# Side-chain choices in a nanobody against a DUF479 protein

A helix-borne tryptophan is the landmark of this site on a DUF479 domain-containing protein from Bacteroidota. Around it lie other hydrophobic side chains and loops carrying lysine and aspartate. The binder is a nanobody, numbered sequentially along its chain rather than by an antibody scheme. All structures and binding outcomes here are computed, and none is measured.

Target: MNYLAHAYLSGKDEGILIGNFIADAVKGKGMNDYSDGIRRGSILHRFIDEYTDNHPLHRASRAKLHKRYGHYSGVLIDIYYDHFLAKNWLTYSDVPLVEFTNWLYLNLENNTSILPERINYMLKYMIPQNWLLNYAHLEGIGRVLKGMASRAKFESHMEHGVEELELYYDEFEKEFSDFFPQLEDFVKQKLPAIS

Starting nanobody: QVQLVESGGGLVQAGGSLRLSCAASGRTFNNPSTGWFRQAPGKEREFVAAIIWNGVSTYYADSVKGRFTISRDNAKNTVYLQMNSLKPEDTAVYYCAAQPFFRKVSLPDHYSYWGQGTQVTVSS

Each candidate makes its replacements in the best design so far and is compared with it. Only improvements are carried forward.

## Asn31Leu

If only gains in predicted binding count, does Asn31Leu qualify?

Result: It qualifies, and Leu31 is kept. Both the amide and the hydrophobic leucine at this CDR1 position only graze the target's Lys12. Binder Asn54 gains a hydrogen bond to target Glu99, so the benefit may be indirect.

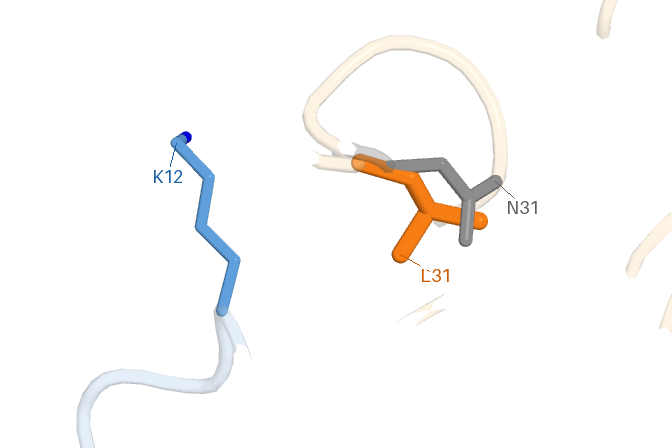
Asn31Leu beside target Lys12, with the old side chain gray, the new one orange and target residues blue. Throughout, dashed lines are the polar contacts of just the one model drawn; the text counts only contacts that most of the models share.

## Phe101Tyr + His110Asn

Is predicted binding better after Phe101Tyr + His110Asn, or not?

Result: It is worse. In CDR3, Phe101 rests against the target's Gly11, Lys188 and Leu191, while tyrosine retains only Leu191. Position 110 brushes target Lys188 either way. The added hydroxyl may suit the nonpolar patch poorly, though neither replacement is isolated here.

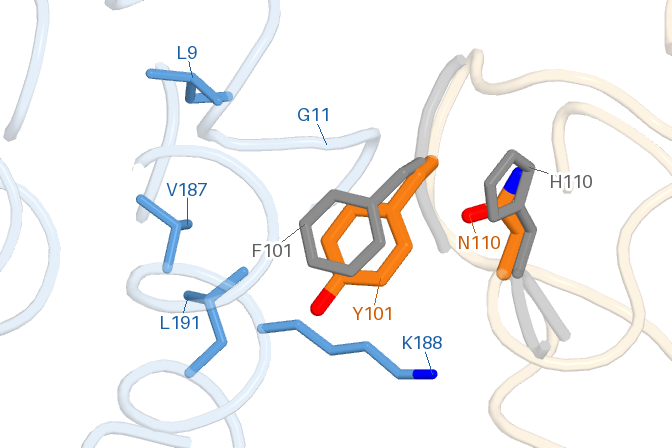
Phe101Tyr + His110Asn, with target Gly11, Lys188 and Leu191.

## Phe102Leu + Lys104Arg

Is Phe102Leu + Lys104Arg predicted to bind more tightly or more loosely?

Result: Neither; it binds about as well. At CDR3 position 102, leucine keeps the target's Val95, Phe100 and Trp103 but loses Tyr8, Gly11, Lys12 and the backbone hydrogen bond to Ser93. Arg104 bonds to the backbone of target Thr91 and Tyr92 but lacks lysine's salt bridge to Asp94. The pose shifts, and new contacts with target Glu99 and Trp103 may compensate.

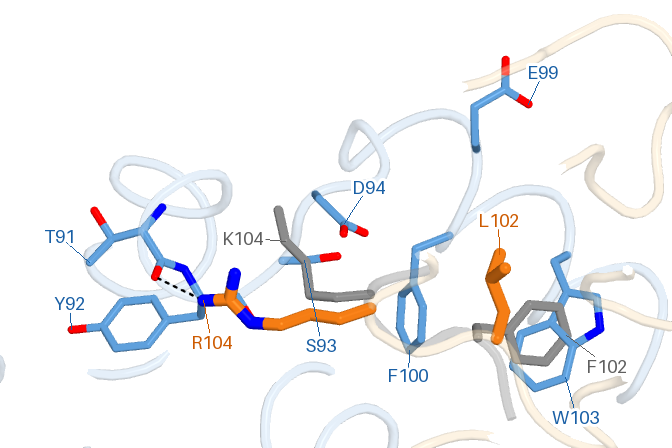
Phe102Leu + Lys104Arg near target Tyr92, Asp94 and Trp103, with the old binder laid onto the new pose.

## Leu31Arg + Phe102Tyr

Is Leu31Arg + Phe102Tyr a predicted improvement on the best design so far?

Result: No, it is a large step backward. The model cannot place this binder reliably. Arginine brings positive charge near the target's Lys12, and tyrosine adds a hydroxyl to a ring nestled against target Tyr8, Phe100 and Trp103. Either could be responsible.

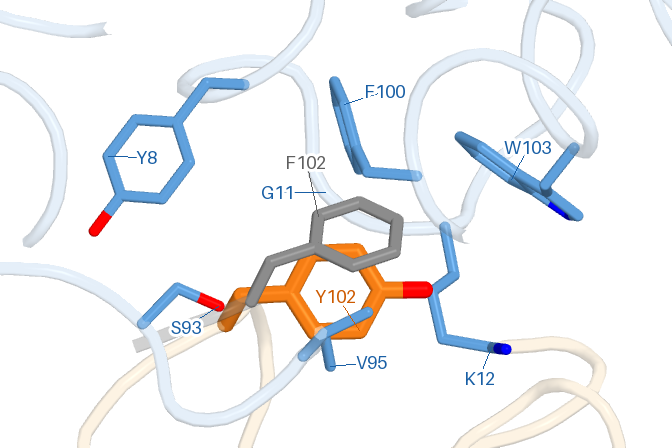
Phe102Tyr, with target Tyr8, Lys12, Phe100 and Trp103.

## Trp53Gln + Phe102Tyr

Which way does predicted binding move with Trp53Gln + Phe102Tyr?

Result: Sharply downward. In CDR2, Trp53 covers the target's Lys12, Val95, Glu99 and Trp103, whereas the smaller, polar glutamine reaches only Lys12. Tyr102 loses target Tyr8, Gly11 and Lys12, and binder residues 30 and 100 lose their backbone bonds to that lysine. Both Tyr102 candidates fare badly, which makes the hydroxyl a suspect, but each carries another replacement.

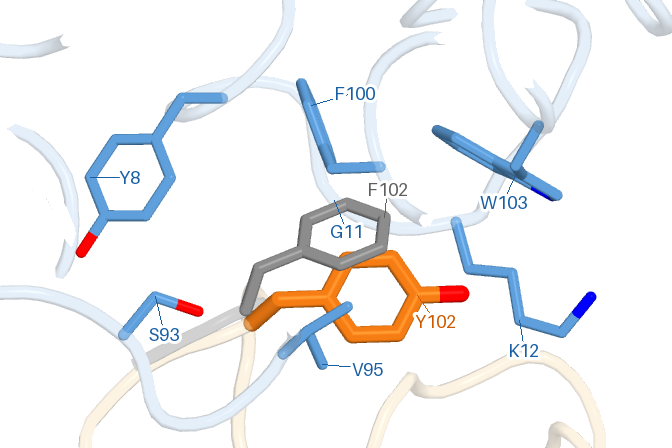
Phe102Tyr among target Tyr8, Gly11, Lys12, Val95 and Trp103.

## Phe29Ser + Arg103Met

Does predicted binding go down after Phe29Ser + Arg103Met?

Result: No, it goes up, and both replacements are kept. In CDR1, Phe29 has no lasting target contact, and serine just reaches the target's Asp13. In CDR3, methionine gives up arginine's salt bridges to target Glu184 and Asp185 but still lies against Glu184. Neighbouring binder Phe101 gains target Tyr8, Leu9 and Glu184. That packing may outweigh the lost charge pairs, which often contribute little when exposed to water.

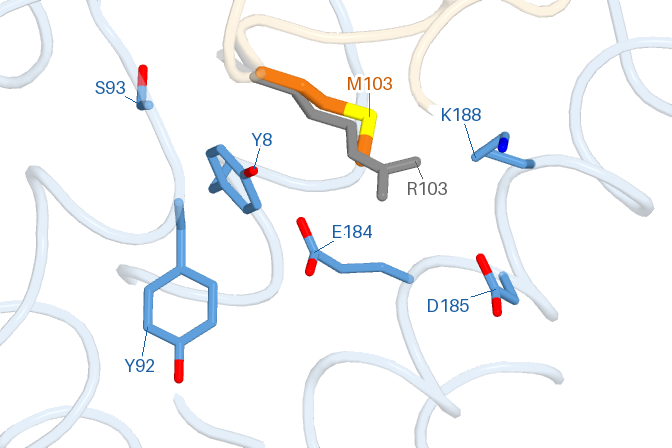
Arg103Met, with target Glu184, Asp185 and Lys188.

## Phe101Tyr

Does Phe101Tyr alone earn a place by improving predicted binding?

Result: It does not; binding falls steeply, and no reliable pose emerges. Phe101 here sits against the target's Tyr8, Leu9, Glu184 and Val187. The only chemical difference is a hydroxyl, so the likely problem is a longer, polar-tipped ring in a snug, largely hydrophobic space.

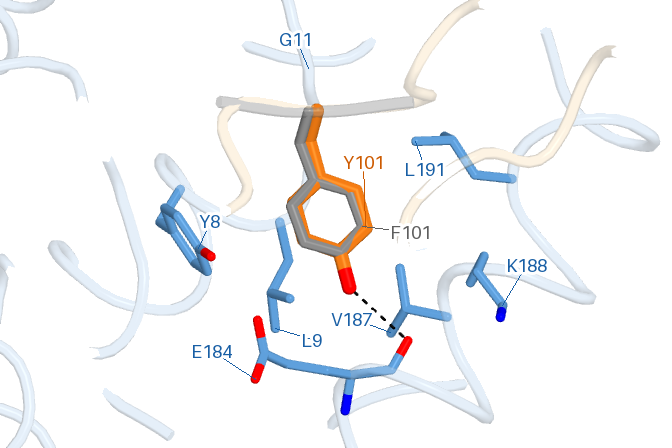
Phe101Tyr, with target Tyr8, Leu9, Glu184 and Val187.

## Arg27Asn

Is binding predicted to be better after Arg27Asn?

Result: Not better; it is about unchanged. In CDR1, Arg27 leans on the target's Ser195 and lies near the like-charged Arg40. Asparagine removes that charge but only skims target Asp13 and Ser195, while binder Asn30 gains a hydrogen bond to Asp13. Small gains and losses may cancel.

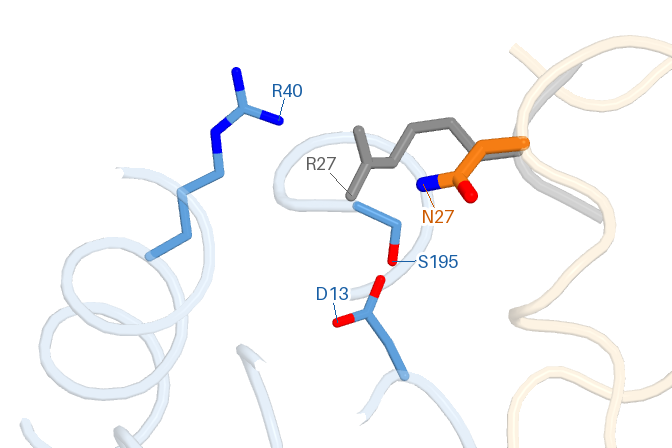
Arg27Asn, with target Asp13, Arg40 and Ser195.

## Phe101Gln + Met103Arg

Does Phe101Gln + Met103Arg tighten or loosen predicted binding?

Result: Neither; it stays about level. Glutamine leaves the target's Tyr8, Leu9 and Val187, lies along Lys188 and Leu191, and hydrogen-bonds to the Glu184 backbone. Arg103 restores the salt bridges to target Glu184 and Asp185. Polar bonds may make up for lost packing, with flexible glutamine finding a partner that a rigid tyrosine cannot.

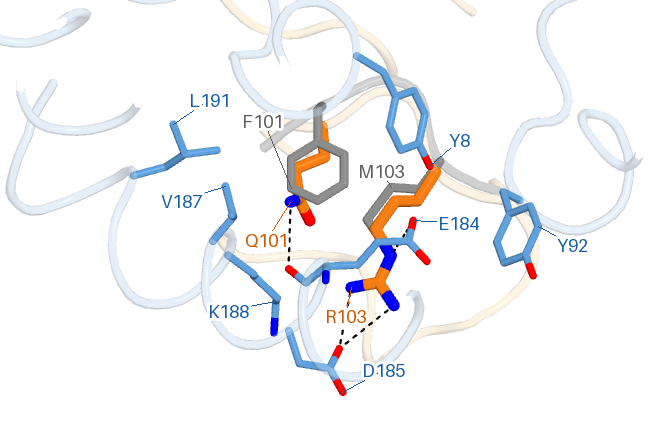
Phe101Gln + Met103Arg, with target Glu184, Asp185, Lys188 and Leu191.

## Ser29Trp

Is Ser29Trp predicted to improve on the best design so far?

Result: No, it is a major setback. Serine's faint touch on the target's Asp13 disappears, and tryptophan finds no stable partner. So small a change in contacts does not explain the drop. The bulky indole may disturb the shape of CDR1.

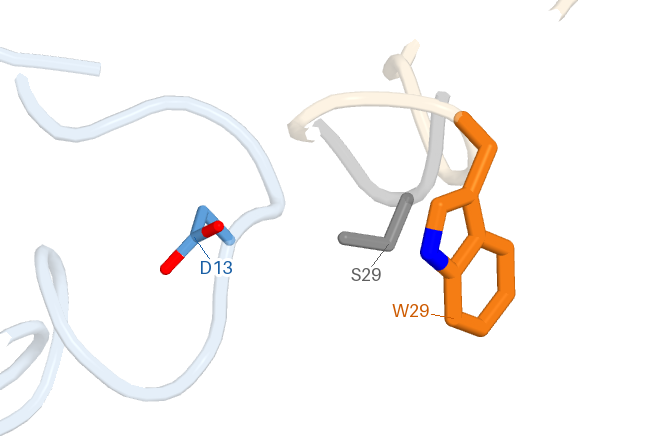
Ser29Trp near target Asp13.

## Pro32Ala + His110Asn

In which direction does Pro32Ala + His110Asn move predicted binding?

Result: Upward, and both replacements are kept. In CDR1, alanine holds on to the target's Lys12 but loses proline's contact with Gly11. In CDR3, Asn110 hydrogen-bonds to target Lys188, which histidine only grazes. The backbone of binder Ser29 now bonds to target Lys12, and binder Asn30 to Asp13, although binder Phe101 leaves target Tyr8, Leu9 and Glu184. Removing proline may let CDR1 settle better, but the credit cannot be divided.

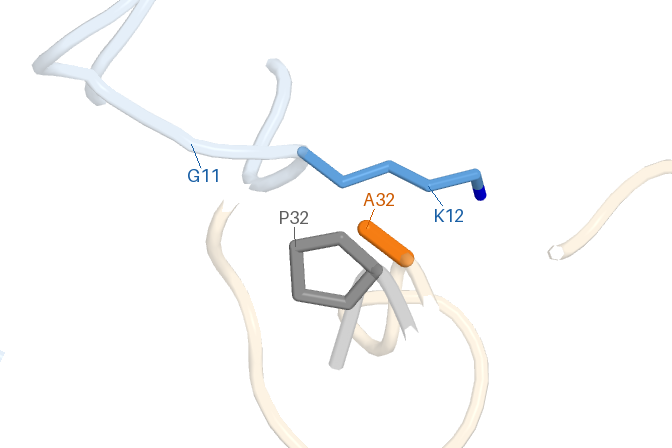
Pro32Ala, with target Gly11 and Lys12.

## Val56Gly + Phe101Leu

Does Val56Gly + Phe101Leu lower predicted binding?

Result: Yes, it goes down. Phe101 spans the target's Val187, Lys188 and Leu191, while the smaller leucine meets only Leu191. CDR2 position 56 has no consistent target contact in either form, yet nearby Trp53 loses target Val95 and Asn54 loses its bond to target Glu99. Glycine may loosen that loop.

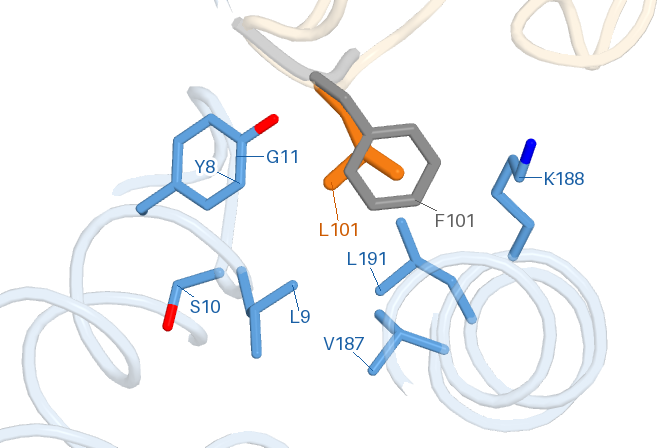
Phe101Leu, with target Val187, Lys188 and Leu191.

## Tyr59Ala + Phe101Leu

Does Tyr59Ala + Phe101Leu qualify as a predicted gain?

Result: It does not; binding is roughly flat. In CDR2, alanine gives up tyrosine's packing on the target's Asp94 and its hydrogen bond to that residue's backbone. Leu101 again reaches only target Leu191. These losses cost surprisingly little, which suggests that leucine is tolerable and that Gly56 contributes to the previous decline.

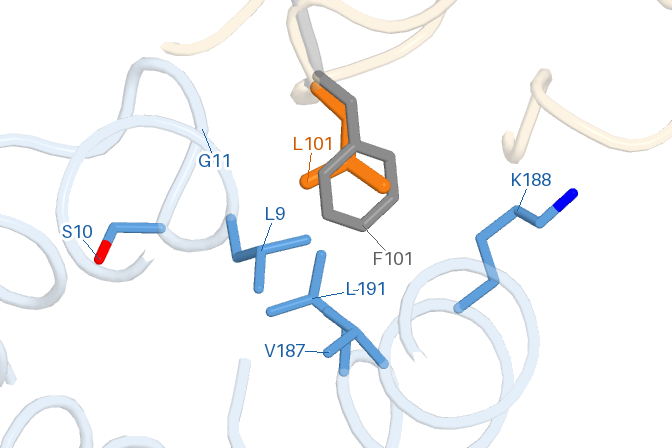
Phe101Leu, with target Leu9, Val187, Lys188 and Leu191.

## Arg27Tyr + Lys104Asp

Is predicted binding better with Arg27Tyr + Lys104Asp, or not?

Result: It is much worse, and the model finds no dependable pose. Arg27 by now forms a salt bridge to the target's Asp13, which tyrosine cannot make. Lys104 runs along target Thr91 through Asp94, bonding to the Leu90 and Tyr92 backbone and pairing with Asp94. Aspartate is shorter and would repel Asp94. That is the likelier cause, given the earlier tolerance of Asn27, but it is not isolated.

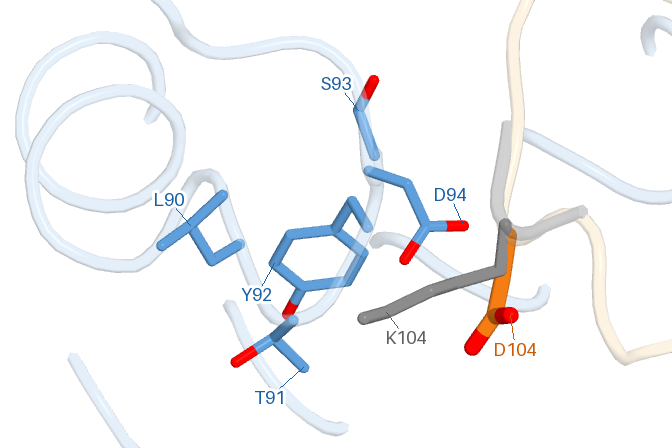
Lys104Asp beside target Leu90 through Asp94, with the variant laid onto the earlier design's pose.

## Phe101Pro + Asn110Gln

Should Phe101Pro + Asn110Gln bind more tightly or more loosely, according to the model?

Result: Far more loosely, with no trustworthy pose. Proline removes the ring that covers the target's Val187, Lys188 and Leu191. It also constrains CDR3 next to binder Pro100, whose backbone bonds to target Lys12. The longer Gln110 could miss asparagine's bond to target Lys188, so both replacements may contribute.

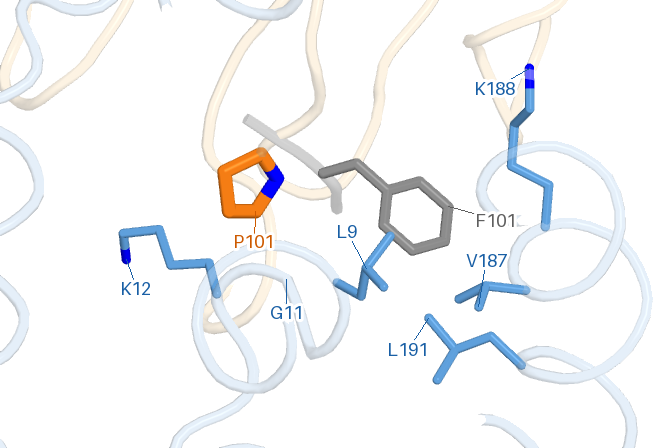
Phe101Pro near target Lys12, Val187, Lys188 and Leu191, with the variant laid onto the earlier design's pose.

## Tyr59Ala + Val105Ile

Is Tyr59Ala + Val105Ile a predicted improvement?

Result: No, it is roughly equal. Ala59 again lets go of the target's Asp94. In CDR3, the larger Ile105 keeps valine's backbone bond to that aspartate and adds packing against it. Binder Ile52 loses target Val95, and binder Asn54 loses target Glu99. Isoleucine may offset some of this, or Tyr59 may simply matter little.

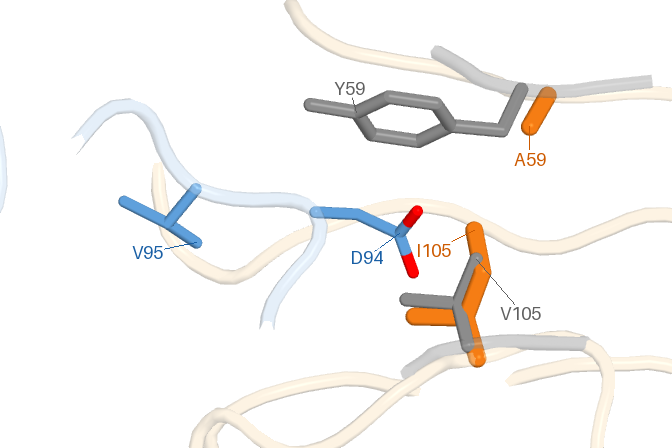
Tyr59Ala + Val105Ile, with target Asp94 and Val95.

## The final design

The best design overall carries Phe29Ser + Asn31Leu + Pro32Ala + Arg103Met + His110Asn. It is predicted to bind far better than the start, with a confidently modelled interface.

Final nanobody: QVQLVESGGGLVQAGGSLRLSCAASGRTSNLASTGWFRQAPGKEREFVAAIIWNGVSTYYADSVKGRFTISRDNAKNTVYLQMNSLKPEDTAVYYCAAQPFFMKVSLPDNYSYWGQGTQVTVSS

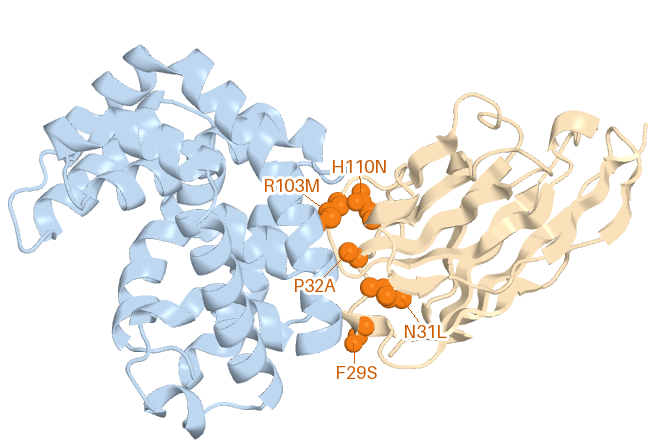
The whole final complex, with the target pale blue, the binder pale orange and side chains that differ from the start as orange spheres.

## What this target wants

The predictions favor a hydrophobic centre, with binder Phe102 and Trp53 against the target's Trp103 and Lys12. Binder Phe101 covers target Val187, Lys188 and Leu191. Leucine or glutamine at 101, and leucine at 102, can hold level in some combinations but bring no gain.

Around that centre, they favor a long, positive side chain at binder position 104, where lysine reaches the target's Leu90 backbone and Asp94. The best design also has uncharged methionine at 103, asparagine at 110 bonding to target Lys188, leucine at 31, and small residues at 29 and 32, where CDR1 meets target Lys12 and Asp13. Most of these arrive in pairs, so their separate worth is uncertain. Binder Tyr59 appears dispensable.

The clearest things to avoid in the binder are tyrosine at 101 and tryptophan at 29, each predicted to be very damaging alone. Tyrosine at 102, proline at 101, aspartate at 104, glutamine at 53 and glycine at 56 are also suspect, though each is seen only alongside another replacement.